The binder covers a largely β-strand surface of a cupin type-2 domain-containing protein, along with the adjoining loops. Its helices lie against an N-terminal stretch of the target and a neighbouring strand, while its tail reaches toward a histidine-bearing part of the sheet.

Target sequence: MQVVTLKDIPDLPVEGAAVPIEGYTGQVARSRQTIIQPGDSENYNCSVVNFSQGCTTGWHTHNCDQILVVVSGSGMVANEHEEKEINVGDVVQIKAGERHWHGAKADTTMGHITITLVGSQATWG

Starting binder: MEELLAKLNKEEREVVREVLPAVMAELRKHFKGFSEGELDAIAARLFKAWIELARNKGLTSREEILEYVEGYAEMQFAPQ

Predicted starting complex, target first:
Amino acid sequence: MQVVTLKDIPDLPVEGAAVPIEGYTGQVARSRQTIIQPGDSENYNCSVVNFSQGCTTGWHTHNCDQILVVVSGSGMVANEHEEKEINVGDVVQIKAGERHWHGAKADTTMGHITITLVGSQATWG
Amino acid sequence: MEELLAKLNKEEREVVREVLPAVMAELRKHFKGFSEGELDAIAARLFKAWIELARNKGLTSREEILEYVEGYAEMQFAPQ
Repeated sequence: MQVVTLKDIPDLPVEGAAVPIEGYTGQVARSRQTIIQPGDSENYNCSVVNFSQGCTTGWHTHNCDQILVVVSGSGMVANEHEEKEINVGDVVQIKAGERHWHGAKADTTMGHITITLVGSQATWG
Repeated sequence: MEELLAKLNKEEREVVREVLPAVMAELRKHFKGFSEGELDAIAARLFKAWIELARNKGLTSREEILEYVEGYAEMQFAPQ
């Protein structure tokens, strides 16, 4: 059993804004704090993903359900039918195969916990 | 990167040198348009954090440190 304090986890760069992302050029667009260490769970990946101001994912799918828990800032989540604001304390379920994107709103940052299955994969587009 | 390597022990330096090519390949994919010097600085920040985590776990052998650092590198760039 472990207890993890999010502020103690290093937040490390995942993706830069080198290809034009409006409002961000040559900067970190997304970063990650790894909550469950390599090999410590047979079932779940768990990390915080932090979005710089106005940065989002592109459209993508996962081959497993994904759970997001918003822990800082505010953002948007969207599928092919609707878009919703998400704020601290909101929990998002994205179903396996559901095309979606999410990220920070234009005027804020956003951080969320993400939970996926070990061995799951994402497809962009 | 040279500043980081100077602060590491022999086993840690060997691990970083072994894993670095794979990390640089991932950084080039995810940080398009960054210079090699900028990517090197990002890599140094990643390895510094991962080595500190390995030290906090009490890992001392090259093999233990390597497995741990490779696991973090894989998770870092996994899609979300």

All structures and binding outcomes here come from computational prediction, not measurement. Each candidate edits the binder of the baseline, the best design so far.

## Candidate 1

In silico, Arg45Gln, Tyr72Met and Met75Gln should sharply lower affinity. In the baseline, Arg45 hydrogen-bonds to the backbone of target Asp11, while Tyr72 and Met75 cover target Gln37 and Pro38. Glutamine may be too short at 45 or too polar at 75, but no reliable pose emerges to check this.

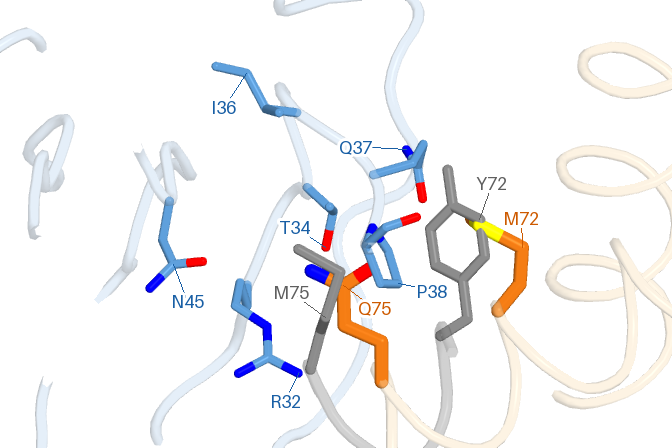
Met75Gln and Tyr72Met near target Thr34, Gln37 and Pro38, with old side chains gray, new ones orange and target residues blue. Each close-up shows one of several predicted models, with close polar atoms joined by dashes; the discussion ignores those that don't recur across predictions.

## Candidate 2

Carrying Ala49Phe, Lys57Asn and Gln76Pro, the modelled complex appears far less stable than the baseline, and its geometry is uncertain. Phenylalanine may crowd target Pro10 and Leu12, where Ala49 sits. Proline could distort helix 4, and cannot reproduce Gln76's hydrogen bonds to the target backbone.

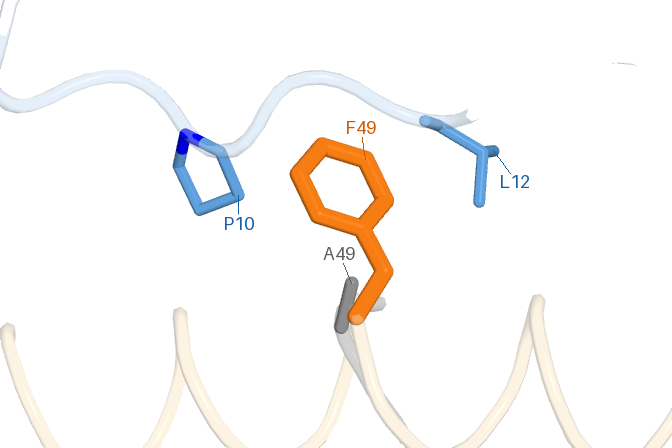
Ala49Phe beside target Pro10 and Leu12.

## Candidate 3

Against the target, the Phe34Leu, Ile42Leu, Leu53Ile variant is predicted to perform worse than the baseline. Loop position 34 loses target Gly16 and Gln27, position 42 trades target Pro13 for Tyr24, and Ile53 only grazes target Gln37. All remain hydrophobic, suggesting that shape matters.

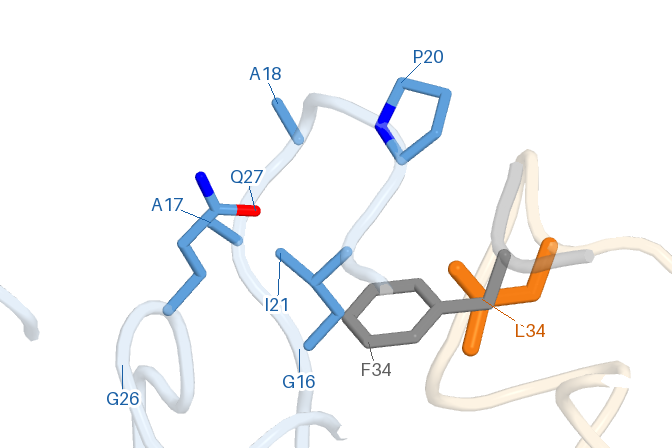
Phe34Leu near target Gly16, Gly26 and Gln27.

## Candidate 4

Lys32Asn, Met75Tyr and Gln76His should lower computed affinity. His76 keeps its hydrogen bond to target Pro13 but drops the one to Leu12. Tyr75 leaves target Gln37, as do the hydrogen bonds from binder Lys57 and Tyr68, so the new rings may shift helix 4.

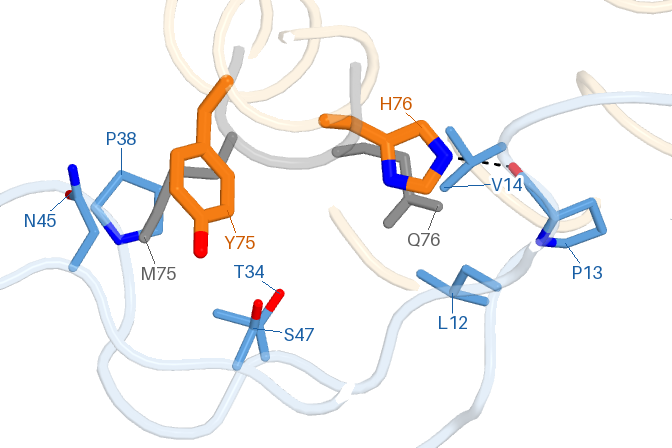
Met75Tyr and Gln76His near target Leu12, Pro13, Thr34 and Pro38.

## Candidate 5

With His30Arg, Ala78Met and Gln80Thr, the predicted complex appears more stable than the baseline. Binder Arg30 adds target Val14, despite the like charge of the target's own Arg30 nearby. Met78 reaches target Asn45, and Thr80 nestles against target Val49, Phe51 and Thr57, its backbone hydrogen bond moving from target His60 to Gln66. Broader packing plausibly explains the gain, and all three edits carry forward.

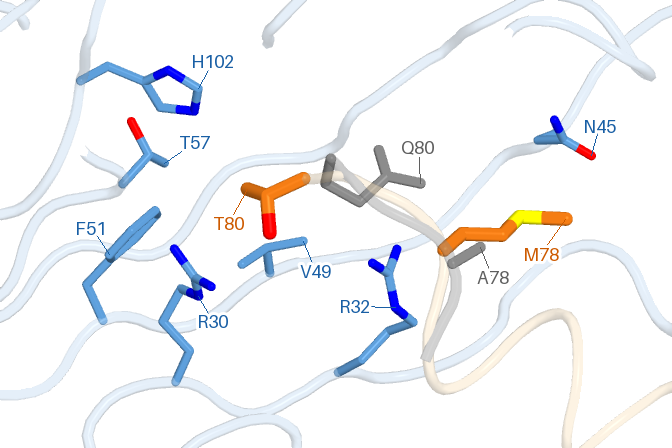
Gln80Thr and Ala78Met near target Asn45, Val49, Phe51 and Thr57.

## Candidate 6

The Gly33Asp, Glu38Asp, Ile42Ser variant is expected to perform far worse than the baseline, and cannot be placed confidently. Serine probably gives up Ile42's nonpolar contact with target Pro13, while the shorter Asp38 may miss target Thr25.

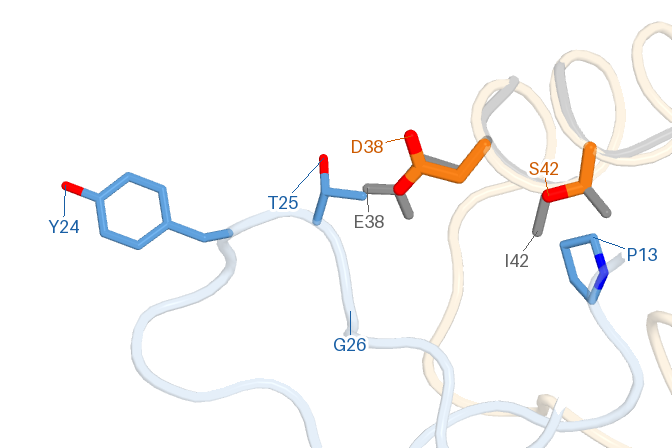
Ile42Ser and Glu38Asp, overlaid on the baseline pose, near target Pro13 and Thr25.

## Candidate 7

In silico, Glu38Gln, Tyr68Phe and Tyr72Met should raise affinity. Phe68 exchanges a hydrogen bond to target Gln37 for packing against Gln37 and Pro38. Met72 keeps the tyrosine's partners, and Gln38 only skims target Thr25. Nonpolar side chains may suit the target's Pro38 loop, though no edit is isolated and binder Trp50 and Gln76 stop packing against target Leu12. All three edits join the baseline.

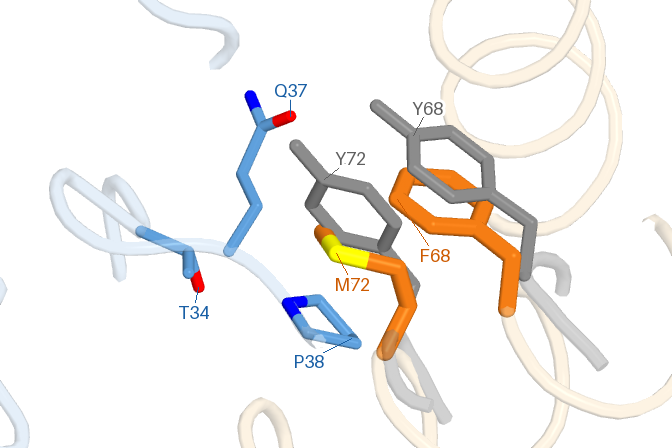
Tyr72Met and Tyr68Phe beside target Thr34, Gln37 and Pro38.

## Candidate 8

Carrying Lys57Arg, Leu66Glu and Thr80Asp, the modelled complex appears about as stable as the baseline. Arg57 preserves a salt bridge to target Asp40, and Glu66 makes no lasting contact. Asp80 pairs with target Arg30 and Arg32 but leaves Phe51 and Thr57, perhaps an even trade of packing for charge. The edits are not kept.

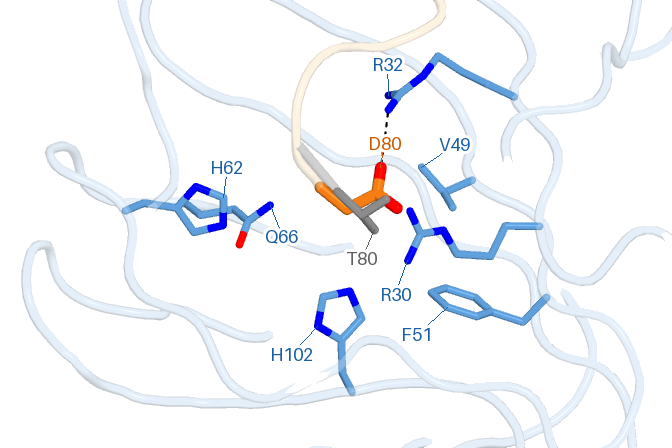
Thr80Asp among target Arg30, Arg32, Val49 and Phe51.

## Candidate 9

Against the target, the Phe31Ile, Phe34Ile, Gln76Arg variant is predicted to perform far worse, with no dependable pose. Isoleucine may not replace the flat Phe31 ring along target Pro13 to Gly16, and arginine may be too long for Gln76's hydrogen bonds to the target backbone.

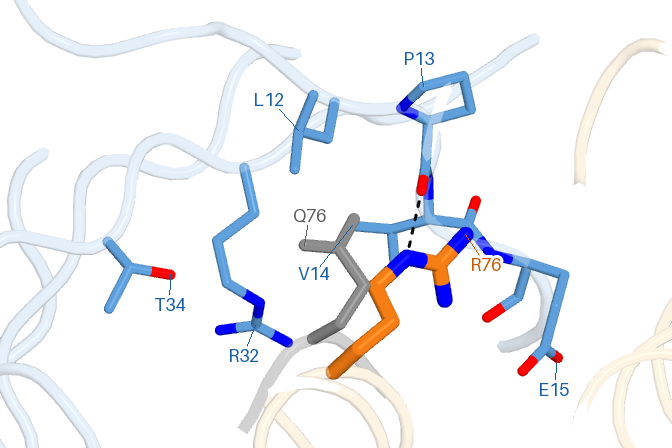
Gln76Arg near target Leu12, Pro13 and Arg32.

## Candidate 10

Arg30His, Leu46Ile and Met78Pro should greatly reduce predicted affinity, and the new contacts are unresolved. His30 restores the starting residue, so suspicion falls more on β-branching beside target Leu12, or on proline constraining the tail where it bonds to target Arg32.

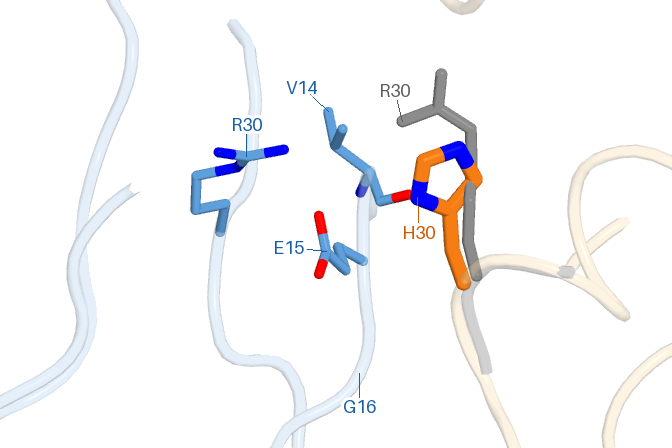
Binder Arg30His, overlaid on the baseline pose, near target Val14, Glu15 and Gly16.

## Candidate 11

With Arg30Tyr, Phe34His and Met75Trp, the computed complex appears much less stable and has no clear arrangement. Flexible Met75 fits against target Thr34, Gln37 and Pro38, where tryptophan may be too bulky, although either accompanying edit could also contribute.

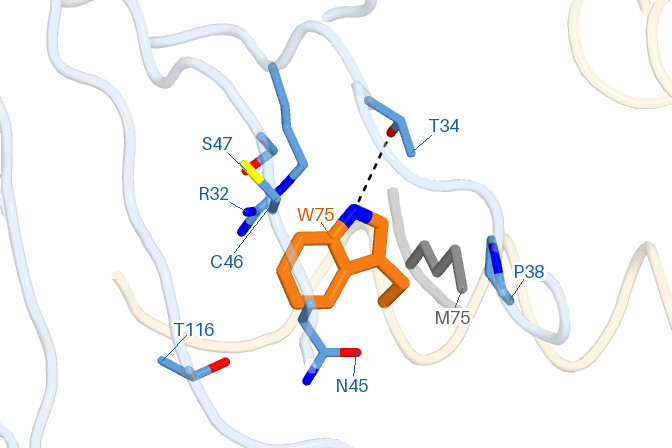
Met75Trp near target Arg32, Thr34 and Pro38.

## Candidate 12

The Lys57Pro, Met78Leu, Thr80Ser variant is expected to perform far worse than the baseline, and its placement is uncertain. Proline removes the charge that pairs with target Asp40 and may disrupt helix 3. Serine lacks the threonine methyl that probably helps packing near target Val49.

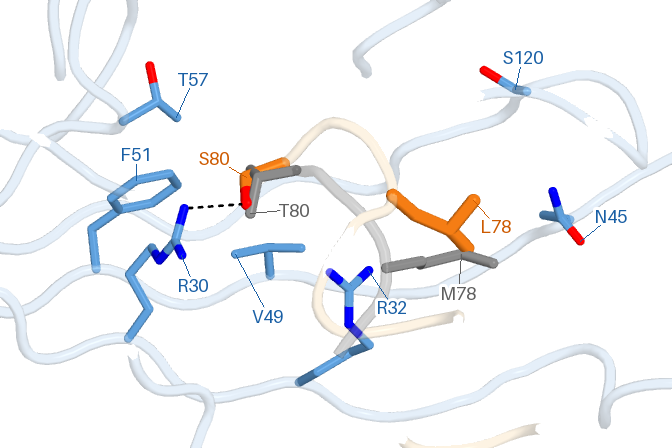
Thr80Ser and Met78Leu near target Asn45, Val49 and Phe51.

## Candidate 13

In silico, Phe31Trp, Leu53Met and Pro79Glu should lower affinity substantially. Trp31 retains its packing and adds a hydrogen bond to target Val14, but binder Arg30 loses Val14 and its backbone bond to target Gly16. The larger ring may displace its neighbour. Meanwhile, Met53 moves from target Gln37 to Pro10, and Glu79 adds target Trp124.

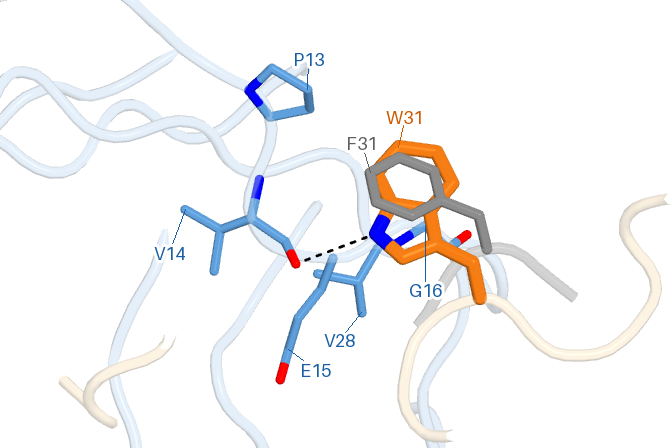
Phe31Trp along target Pro13 to Gly16.

## Candidate 14

Carrying Gln38Ile, Met75Ala and Phe77Met, the modelled complex appears far less stable, without a trustworthy pose. Binder Gln38 and Phe77 only brush the target in the baseline, so losing Met75's reach across target Thr34, Gln37 and Pro38 seems the likeliest cause.

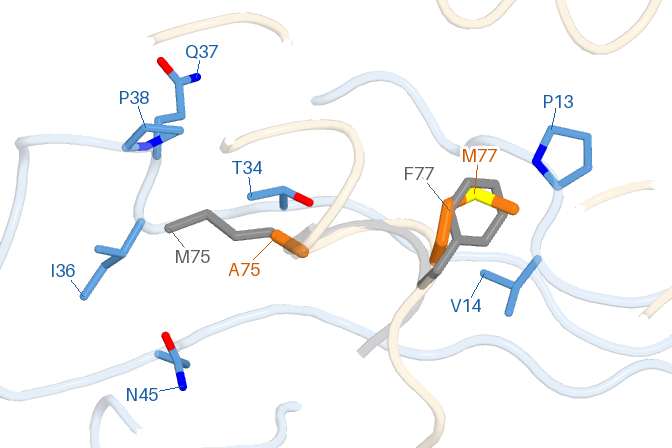
Met75Ala and Phe77Met, overlaid on the baseline pose, near target Pro13, Thr34 and Pro38.

## Candidate 15

Against the target, the Gln38Thr, Met78Gln, Thr80Met variant is predicted to perform worse than the baseline. Gln78 adds a hydrogen bond to target Asn45, while Met80 gains target Val14 and Arg30 but loses Phe51. These contacts do not readily explain the decline.

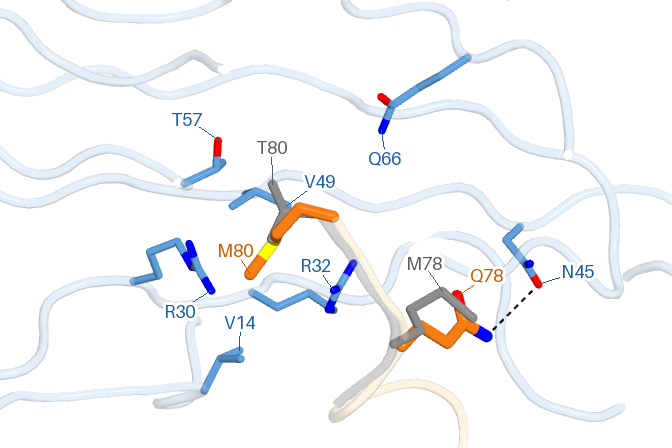
Thr80Met and Met78Gln near target Val14, Asn45 and Val49.

## Candidate 16

Phe31Trp, Leu46Met and Thr80Ile should sharply lower computed affinity, and no convincing pose forms. Trp31 again accompanies a large drop, consistent with crowding, but altered packing at target Leu12 or Val49 could also be responsible.

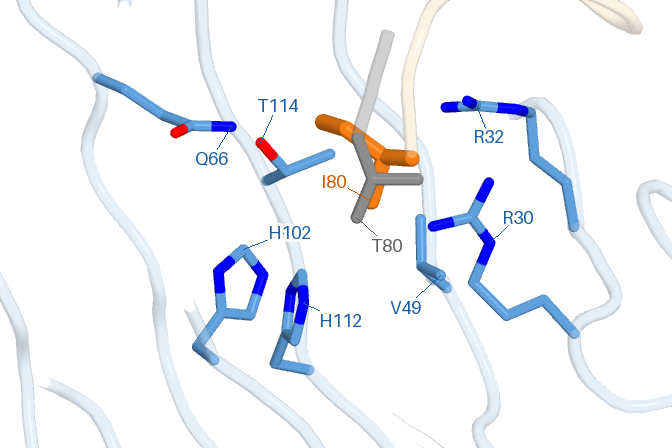
Thr80Ile, overlaid on the baseline pose, near target Arg32, Val49 and Gln66.

## Candidate 17

With Arg30Lys, Arg45Asn and Phe68Leu, the predicted complex appears far less stable, leaving its contacts undefined. Each side chain shrinks, possibly falling short of target Val14, Asp11 and Pro38, respectively.

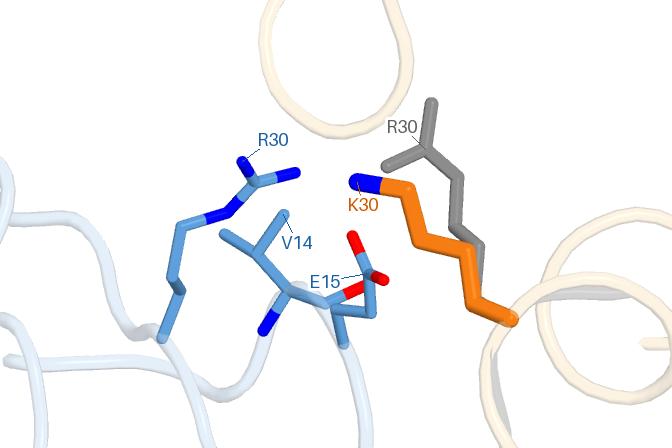
Binder Arg30Lys, overlaid on the baseline pose, near target Val14, Glu15 and Arg30.

## Candidate 18

The Phe31Leu, Arg45Tyr, Leu46Trp variant is expected to perform far worse than the baseline. Leu31 keeps only target Glu15, and Tyr45 loses the hydrogen bond to target Asp11. Trp46 covers target Leu12 and Pro13 but may push aside binder Ala49 and Ile42, which lose contact there.

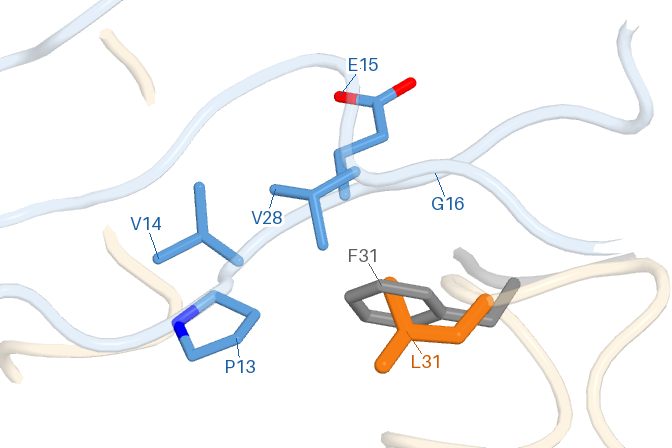
Phe31Leu along target Pro13 to Gly16.

## Final design

The best design is candidate 7, predicted to bind better than the start. It carries His30Arg, Glu38Gln, Tyr68Phe, Tyr72Met, Ala78Met and Gln80Thr.

Final binder: MEELLAKLNKEEREVVREVLPAVMAELRKRFKGFSEGQLDAIAARLFKAWIELARNKGLTSREEILEFVEGMAEMQFMPT

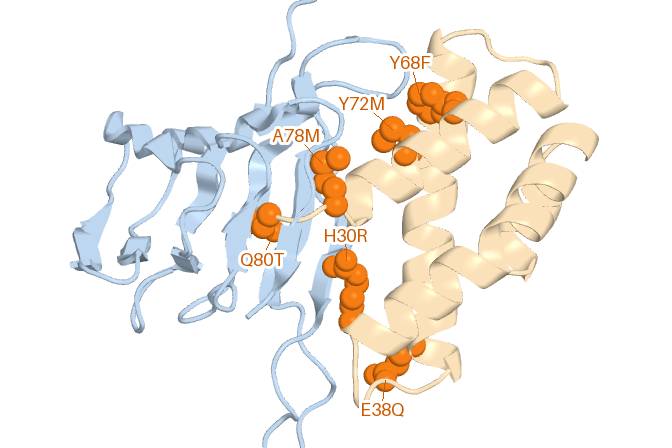
The final complex, with the target pale blue, the binder pale orange and side chains that differ from the start as orange spheres.

Because edits come in groups, preferences at single positions are inferences. Along target Pro10 to Gly16, the predictions favor a close fit from binder Arg30, Phe31, Ile42, Leu46 and a small Ala49, with Phe34 nearby. Binder Arg45 and Gln76 supply hydrogen bonds to the target backbone.

Around target Thr34, Gln37 and Pro38, they favor nonpolar binder Phe68, Met72 and Met75, plus a positive charge at 57 for target Asp40. In the tail, they favor Met78 against target Asn45 and a compact residue at 80, either threonine for packing or, about equally, aspartate for the target's arginines.

They disfavor designs with proline at binder positions 57, 76 or 78, tryptophan at 31, 46 or 75, or smaller side chains at 31, 34, 42, 45 or 75.